The target is the tail assembly chaperone from Caudoviricetes sp., and the binder is a nanobody, numbered sequentially along its chain.

Target sequence: MQKIKINATSIGREKPVVLPVTVANVKKTLEFQAKQYNDGKKLEKYFQDGQADTSDVDFLLDNNLVMANQLDNIVKYITDVLELTDEEVEKLNNASTNDVYTLSSEISSKFINPSGEEVEEGGTPSKPQQSINEH

Starting binder sequence: QVQLVESGGGLVQAEGSLRLSCLVSGDMFFLNIMGWYRQAPGKQREFVARIIIGGSIKYADSVRGRFTISKDNSKKTLYLQMGSLQPEDTAVYYCRLLNLYDYWGQGTQVTVSS

The predicted pose of the binder on its target:
Amino acid sequence: MQKIKINATSIGREKPVVLPVTVANVKKTLEFQAKQYNDGKKLEKYFQDGQADTSDVDFLLDNNLVMANQLDNIVKYITDVLELTDEEVEKLNNASTNDVYTLSSEISSKFINPSGEEVEEGGTPSKPQQSINEH
Amino acid sequence: QVQLVESGGGLVQAEGSLRLSCLVSGDMFFLNIMGWYRQAPGKQREFVARIIIGGSIKYADSVRGRFTISKDNSKKTLYLQMGSLQPEDTAVYYCRLLNLYDYWGQGTQVTVSS
């Protein structure tokens, strides 16, 4: 089974997290991307000729709410895919927005295009001679 | 705290291509509405292209099919790939980033000679 490798040091995972490219994980990723797109699309009504009135209170409020909801969706997506503990969710919520977004982007992009990733096989068989002395 | 630095403008012949870059500093690159605008001499600034988080993209009708907006999140850079350039595309091109605040770059000149 094809697998991807995720660097999640921002939430305290010291080693890369290895995730299988399953139907379930790809589906979670496609649903996540769709939610982000649909939330951002809610702002389209405020643009006339590519410009929005930045003094419009309704626009400012909706922009803030879309941004907040997109962050919530990102946290939920990472939590679901990495199966985070409550402690790790707290670390994620206390991380910078750049770290959180970068982690979600790494996970989602690798599930959508895993062919560019080196597949790490689990349970490397010891070569008879080399591994006999390992401990 | 956000800084926008455009580059990649210049002189190019008609039917030529250019790629504009906008390097963004700051924590909120990934949550922003970002876009390209342009202003020709004696005209109002006009919309060229926009991308939002989640990937919704819009183009002005005058550039659809010729220009492509994209982001490289690892480099925190917004791009505008401009193809099939015409003299009418001559303008100063501005990068814009909109979040809680509205940020504009200083602009980069694009000149298309016939």

No laboratory affinity measurement supports anything below: the structures and the binding outcomes alike are computed predictions.

The first variant is Leu31Met, in CDR1 of the binder. The model cannot place the starting nanobody on the target with confidence, so what Leu31 touches is unknown. In the log of predictions, Leu31Met set against the current lead reads: equivalent. The starting design remains the lead. Met31 has no reliable placement either. Both side chains are hydrophobic and similar in size, which may be why so little changes.

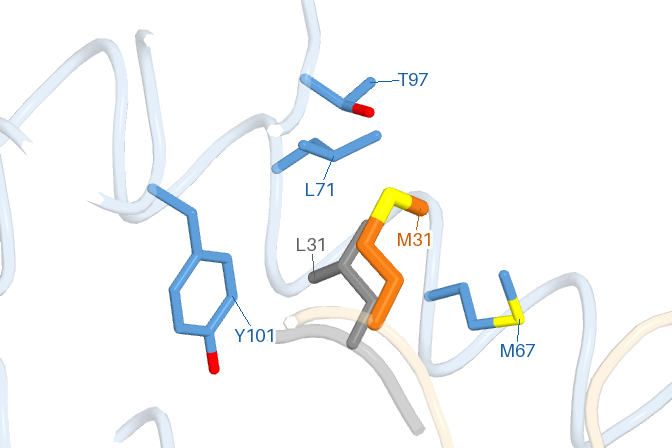
Close-up of Leu31Met with target residues Met67, Leu71, Thr97 and Tyr101; the old side chain is gray, the new one orange and the target's residues blue. In every panel, a dashed line is a polar contact in that particular model; the text counts only contacts that most of the models share.

Next comes Leu98Ala, in CDR3. The contacts of Leu98 are still unknown. Relative to the current lead, Leu98Ala probably binds worse, by prediction, and it is set aside. The model gives Ala98 no dependable position. Alanine keeps the hydrophobic character but loses most of the bulk, so a loss of buried surface is a plausible cause.

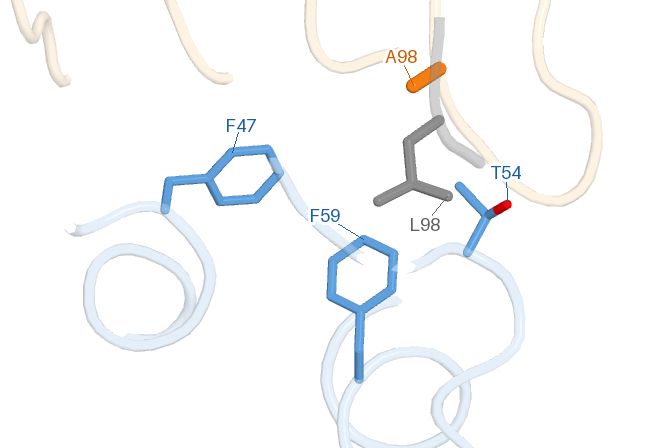
Close-up of Leu98Ala with target residues Phe47, Thr54 and Phe59.

The next variant joins two edits, Phe29Gly in CDR1 + Gly54Asp in CDR2. Neither original residue has a trustworthy contact to report. Predicted binding of this nanobody to the target, given the pair, drops, and the lead is unchanged. No confident placement emerges for Gly29 or Asp54. One edit removes an aromatic ring and the other adds a negative charge; either could hurt, and the pair cannot say which does.

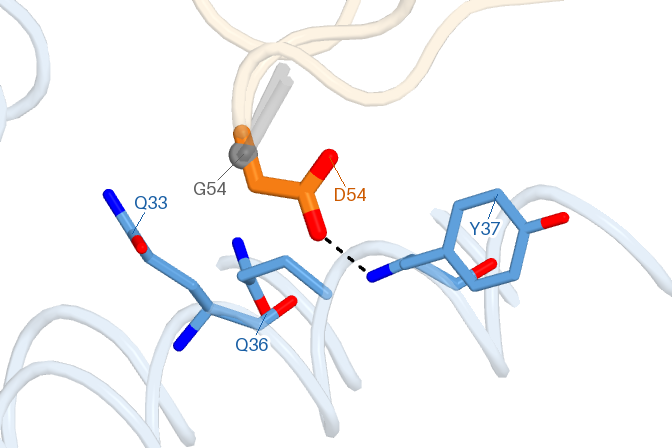
Close-up of Gly54Asp, with the old binder laid onto the new pose, and target residues Gln33, Gln36 and Tyr37.

Two CDR2 edits follow together: Arg50Tyr + Ile53Pro. As before, the contacts of the original residues are unresolved. The variant is thought, on computed evidence, to leave this nanobody better able to bind the target, so it becomes the current lead. The model now places both residues. Tyr50 lies against the target's Phe47 and Gly50, while the backbone of Pro53 hydrogen-bonds to the target's Gln70. Trading a charged side chain for an aromatic one beside Phe47 is a likely help, though the shares of the two edits remain unknown.

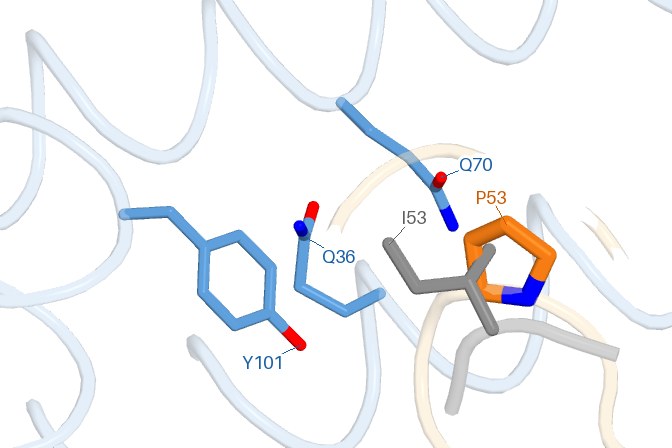
Close-up of Ile53Pro with target residues Gln36, Gln70 and Tyr101.

From this lead, Ile57Tyr changes a CDR2 residue that only grazes the target's Glu134. Against the target, the variant is predicted to perform on par with the current lead, which stays in place. Tyr57 now sits against the target's Gly122, but elsewhere the binder's Tyr37 lets go of the target's Gln51, and the binder's Asp102 lets go of Thr54. The larger side chain gains a contact of its own, and these losses may offset it.

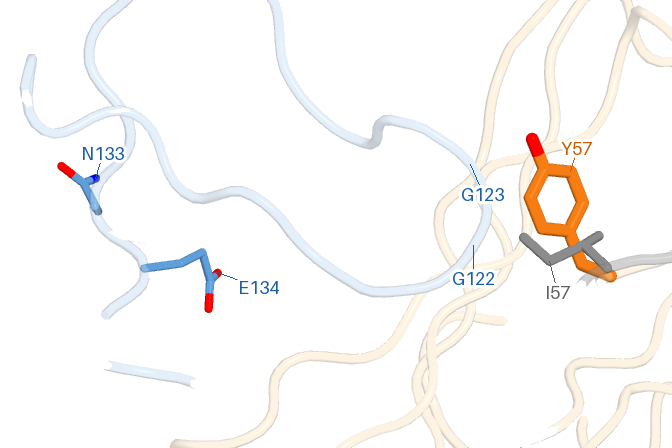
Close-up of Ile57Tyr with target residues Gly122, Gly123, Asn133 and Glu134.

Asp27Lys, in CDR1, replaces a residue that hydrogen-bonds to the target's Asn98. Checked in silico, it looks like a binder downgrade, and the lead stands. The model loses its confident placement, so no contact can be assigned to Lys27. Lysine is longer and carries the opposite charge, and it probably cannot stand in for aspartate here.

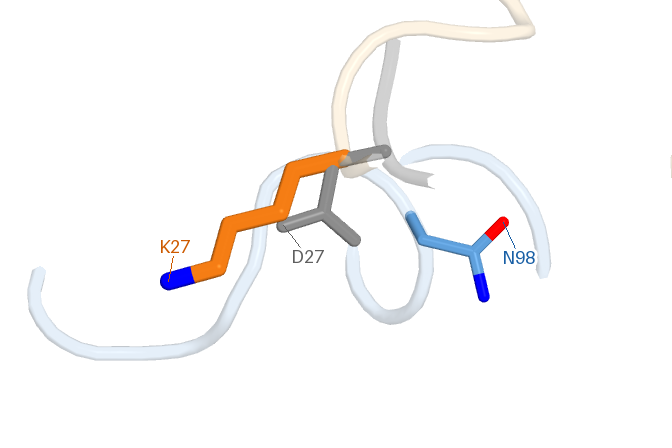
Close-up of Asp27Lys with target residue Asn98.

The next pair is Gly26Tyr in CDR1 + Tyr59Phe in CDR2. Gly26 makes only slight contact with the target's Asn98, and Tyr59 rests against His135. The predicted log entry for the pair against the current lead: equivalent. The lead is kept. Tyr26 finds no lasting contact, while Phe59 moves to Glu134, touching it and hydrogen-bonding to it through its backbone. The whole pose shifts: the binder's Phe30 gains Thr97 and its Asn73 hydrogen-bonds to Tyr101, while its Leu31 loses Tyr101 and its Ile52 loses Leu43. Phe59 keeps the aromatic ring without the hydroxyl, and gains and losses seem to balance.

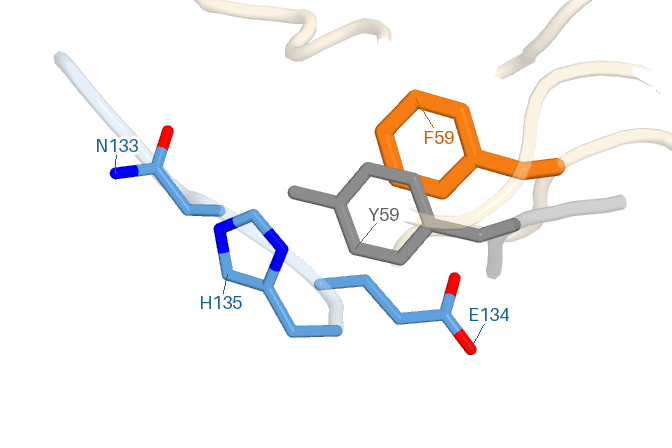
Close-up of Tyr59Phe with target residues Asn133, Glu134 and His135.

Tyr59Leu tests the same CDR2 position alone, again starting from a tyrosine set against the target's His135. Relative to the current lead, the variant probably binds worse, according to the prediction, and it is not carried forward. Leu59 has no confident placement. Leucine is hydrophobic but not aromatic, so the ring itself may matter here.

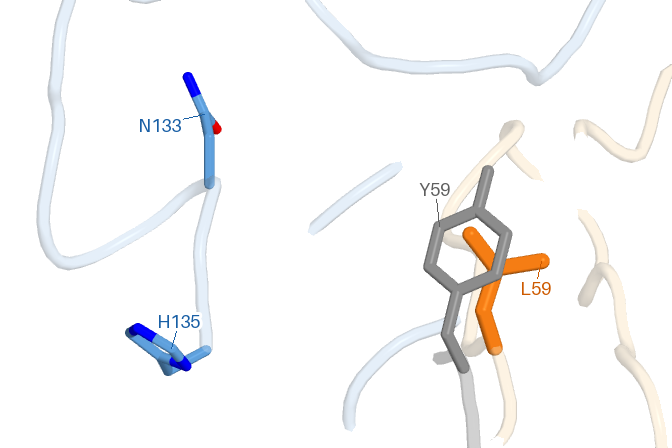
Close-up of Tyr59Leu with target residues Asn133 and His135.

Phe29Ile + Phe30Leu alters two neighbors in CDR1. Phe29 just reaches the target's Asn98, while Phe30 lies against Asn98 and Tyr101. Predicted binding of this nanobody, given both edits, drops, and the lead does not change. Neither new side chain is placed reliably. Both edits give up an aromatic ring for an aliphatic chain; the loss beside Tyr101 is a reasonable suspect, but the pair does not isolate it.

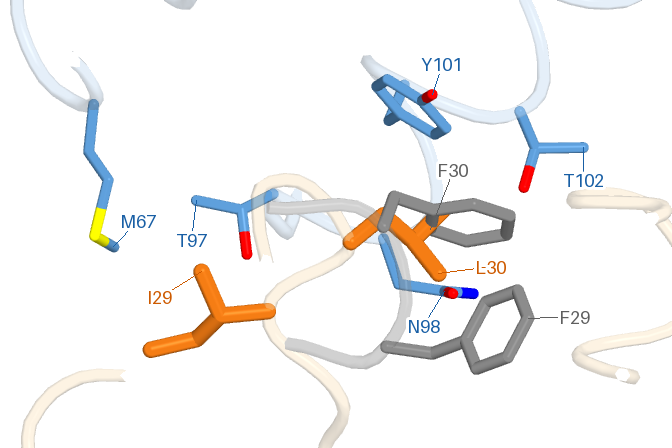
Close-up of Phe30Leu and Phe29Ile with target residues Met67, Thr97, Asn98, Tyr101 and Thr102.

Phe30Arg + Tyr59Asp puts a charge at two aromatic positions, one touching the target's Asn98 and Tyr101, the other His135. The variant is thought to leave this nanobody far less able to bind the target, again a computed verdict, and the lead stays. No confident contacts remain for Arg30 or Asp59. Two aromatic surfaces are lost and two charges arrive, which likely explains the large drop, though not how it divides.

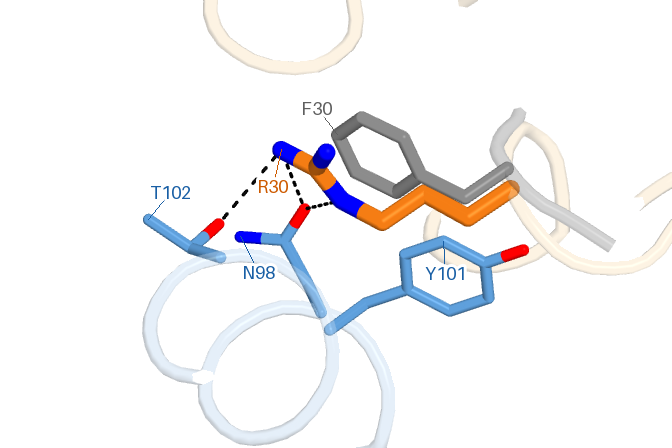
Close-up of Phe30Arg with target residues Asn98, Tyr101 and Thr102.

Ile52Leu is a small change of shape in CDR2, where Ile52 touches the target's Gly40 and Leu43. Against the target, the variant is predicted to perform far better than the current lead, and it takes over that role. Leu52 keeps both contacts and adds Lys41, Glu44 and Phe47. Nearby, the binder's Pro53 meets Leu43 and its Ser56 meets Lys41. There are costs: Ser56 loses a hydrogen bond to Glu44, Asp102 leaves Thr54, and the binder's Asp72 comes near the like-charged Glu118. Leucine has the same size as isoleucine but branches differently, and that shape probably suits this hydrophobic patch better.

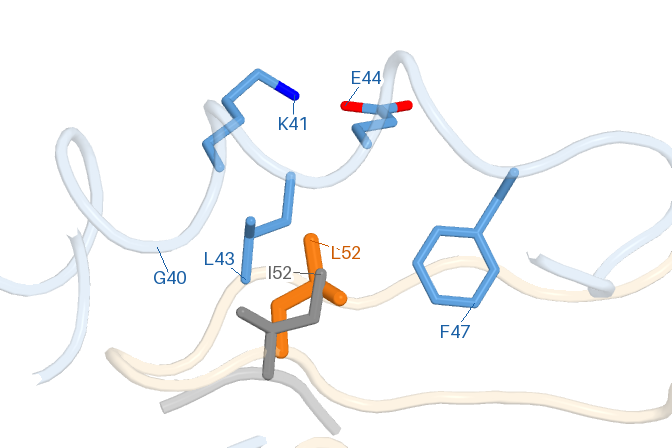
Close-up of Ile52Leu with target residues Gly40, Lys41, Leu43, Glu44 and Phe47.

Ile33Pro, in CDR1, replaces a residue resting on the target's Leu43, Phe47 and Phe59. Checked in silico, it looks like a binder upgrade, and it becomes the current lead. Pro33 touches the same three residues, so its own contacts do not explain the gain. Around it, the binder's Asn32 hydrogen-bonds to Asn63, Leu98 trades Phe59 for Phe47, and Leu100 reaches Leu60, while Lys71 gives up a salt bridge with Glu121. Proline is rigid, and it may hold the loop in a favorable shape.

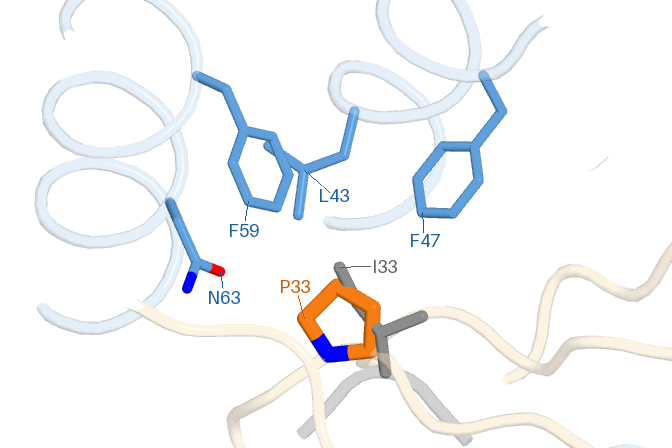
Close-up of Ile33Pro with target residues Leu43, Phe47, Phe59 and Asn63.

Gly55Ala in CDR2 + Arg96Lys in CDR3 looks conservative on paper. Gly55 brushes the target's Tyr37 and Glu121, and Arg96 hydrogen-bonds to Gln51. The predicted log entry against the current lead: far worse. The lead is retained. Neither new residue is confidently placed. Ala55 adds bulk, while Lys96 keeps the positive charge but not arginine's larger hydrogen-bonding group; either might be to blame.

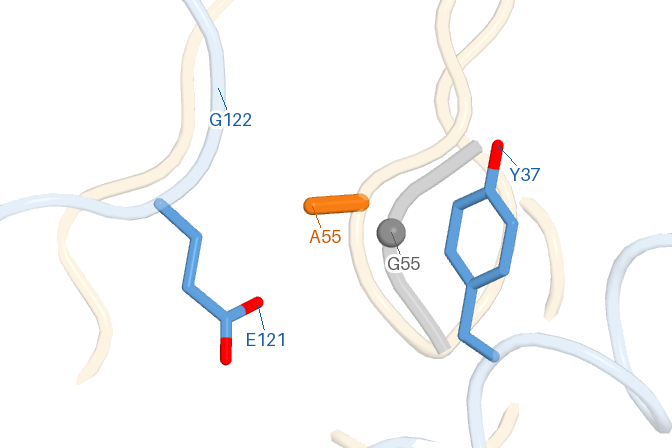
Close-up of Gly55Ala with target residues Tyr37, Glu121 and Gly122.

Tyr50Met returns to a CDR2 residue that touches the target's Phe47 and Gly50. Relative to the current lead, it probably binds worse, by prediction, and is dropped. Met50 keeps Phe47 but loses Gly50. The binder's Ser56 gains a hydrogen bond to Glu44 and its Leu98 gains Phe59, yet its Pro33 loses Leu43, its Phe47 loses the target's Asp49, and its Asn73 loses Tyr101. Methionine is hydrophobic but has no ring, so it seems an incomplete substitute.

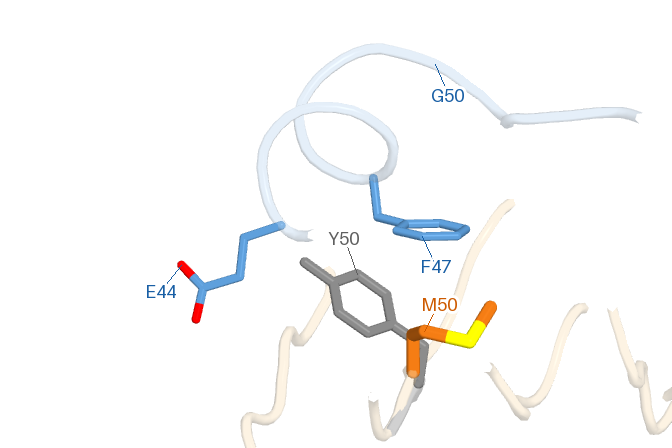
Close-up of Tyr50Met with target residues Glu44, Phe47 and Gly50.

Tyr50Gln + Leu52Arg changes two CDR2 contacts at once: Tyr50 on the target's Phe47 and Gly50, and Leu52 on Gly40, Leu43, Glu44 and Phe47. Predicted binding of this nanobody, given the pair, drops far, and the lead holds. The model no longer places either side chain with confidence. Polar and charged groups probably suit a surface built around Leu43 and Phe47 poorly, even with Glu44 close by.

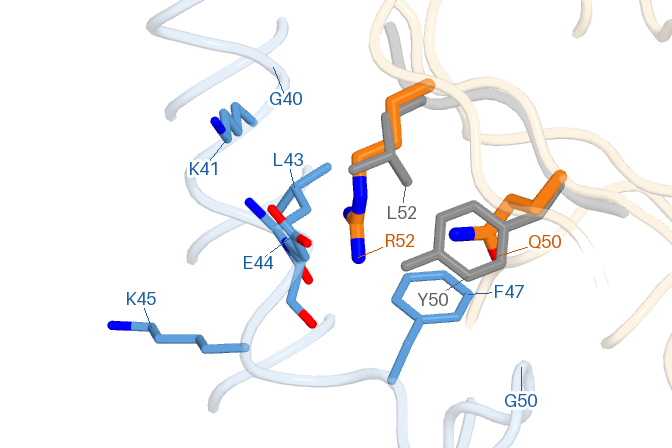
Close-up of Leu52Arg and Tyr50Gln, with the variant laid onto the earlier design's pose, and target residues Gly40, Lys41, Leu43, Glu44, Lys45, Phe47 and Gly50.

Ile51Phe + Gly55Leu enlarges two CDR2 residues with only light contacts, Ile51 at the target's Glu121 and Gly122, and Gly55 at Tyr37 and Glu121. The variant is thought to leave this nanobody far less able to bind the target, as computed, and it is rejected. Both new side chains lack a confident position. Added bulk where the fit is already close is the likely problem, though the two edits are not separated.

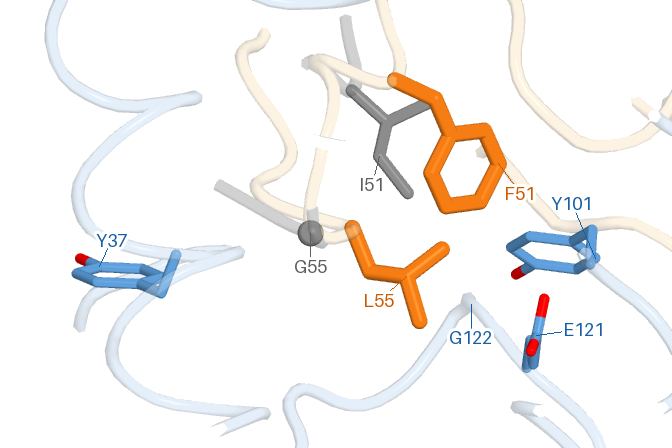
Close-up of Gly55Leu and Ile51Phe with target residues Tyr37, Tyr101, Glu121 and Gly122.

The overall best design is therefore the one carrying Arg50Tyr, Ile53Pro, Ile52Leu and Ile33Pro, predicted to bind far better than the starting nanobody.

Final binder sequence: QVQLVESGGGLVQAEGSLRLSCLVSGDMFFLNPMGWYRQAPGKQREFVAYILPGGSIKYADSVRGRFTISKDNSKKTLYLQMGSLQPEDTAVYYCRLLNLYDYWGQGTQVTVSS

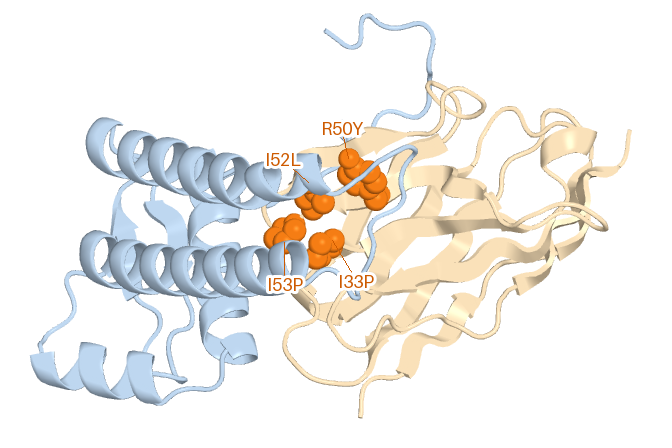
The whole final complex, with the target pale blue, the binder pale orange and the side chains that differ from the start shown as orange spheres.

What does this target want from a binder? The predictions favor a hydrophobic center in which binder residues 33, 50 and 52 meet the target's Leu43 and Phe47. Leucine is favored at 52, where arginine appeared only in a failing pair. Tyrosine is favored at 50 over methionine, and glutamine fared badly in that same pair. Proline is favored at 33, and it is acceptable at 53, where its separate value is unknown.

Around that center, the predictions favor aspartate at 27, near the target's Asn98, and an aromatic residue at 59. Phenylalanine at 30, facing Asn98 and Tyr101, looks worth keeping, although it was only ever changed alongside another residue. In CDR3, leucine at 98 is favored over alanine, and arginine at 96, bonded to Gln51, is prudent to retain.

Positions 31 and 57 seem tolerant of the single changes tried. The predictions advise against charge at the aromatic and hydrophobic contacts, and against added bulk at 55, where both larger residues came in pairs that fell far behind. Small contacts deserve respect too: a residue that merely grazes the target may sit where there is no room for more.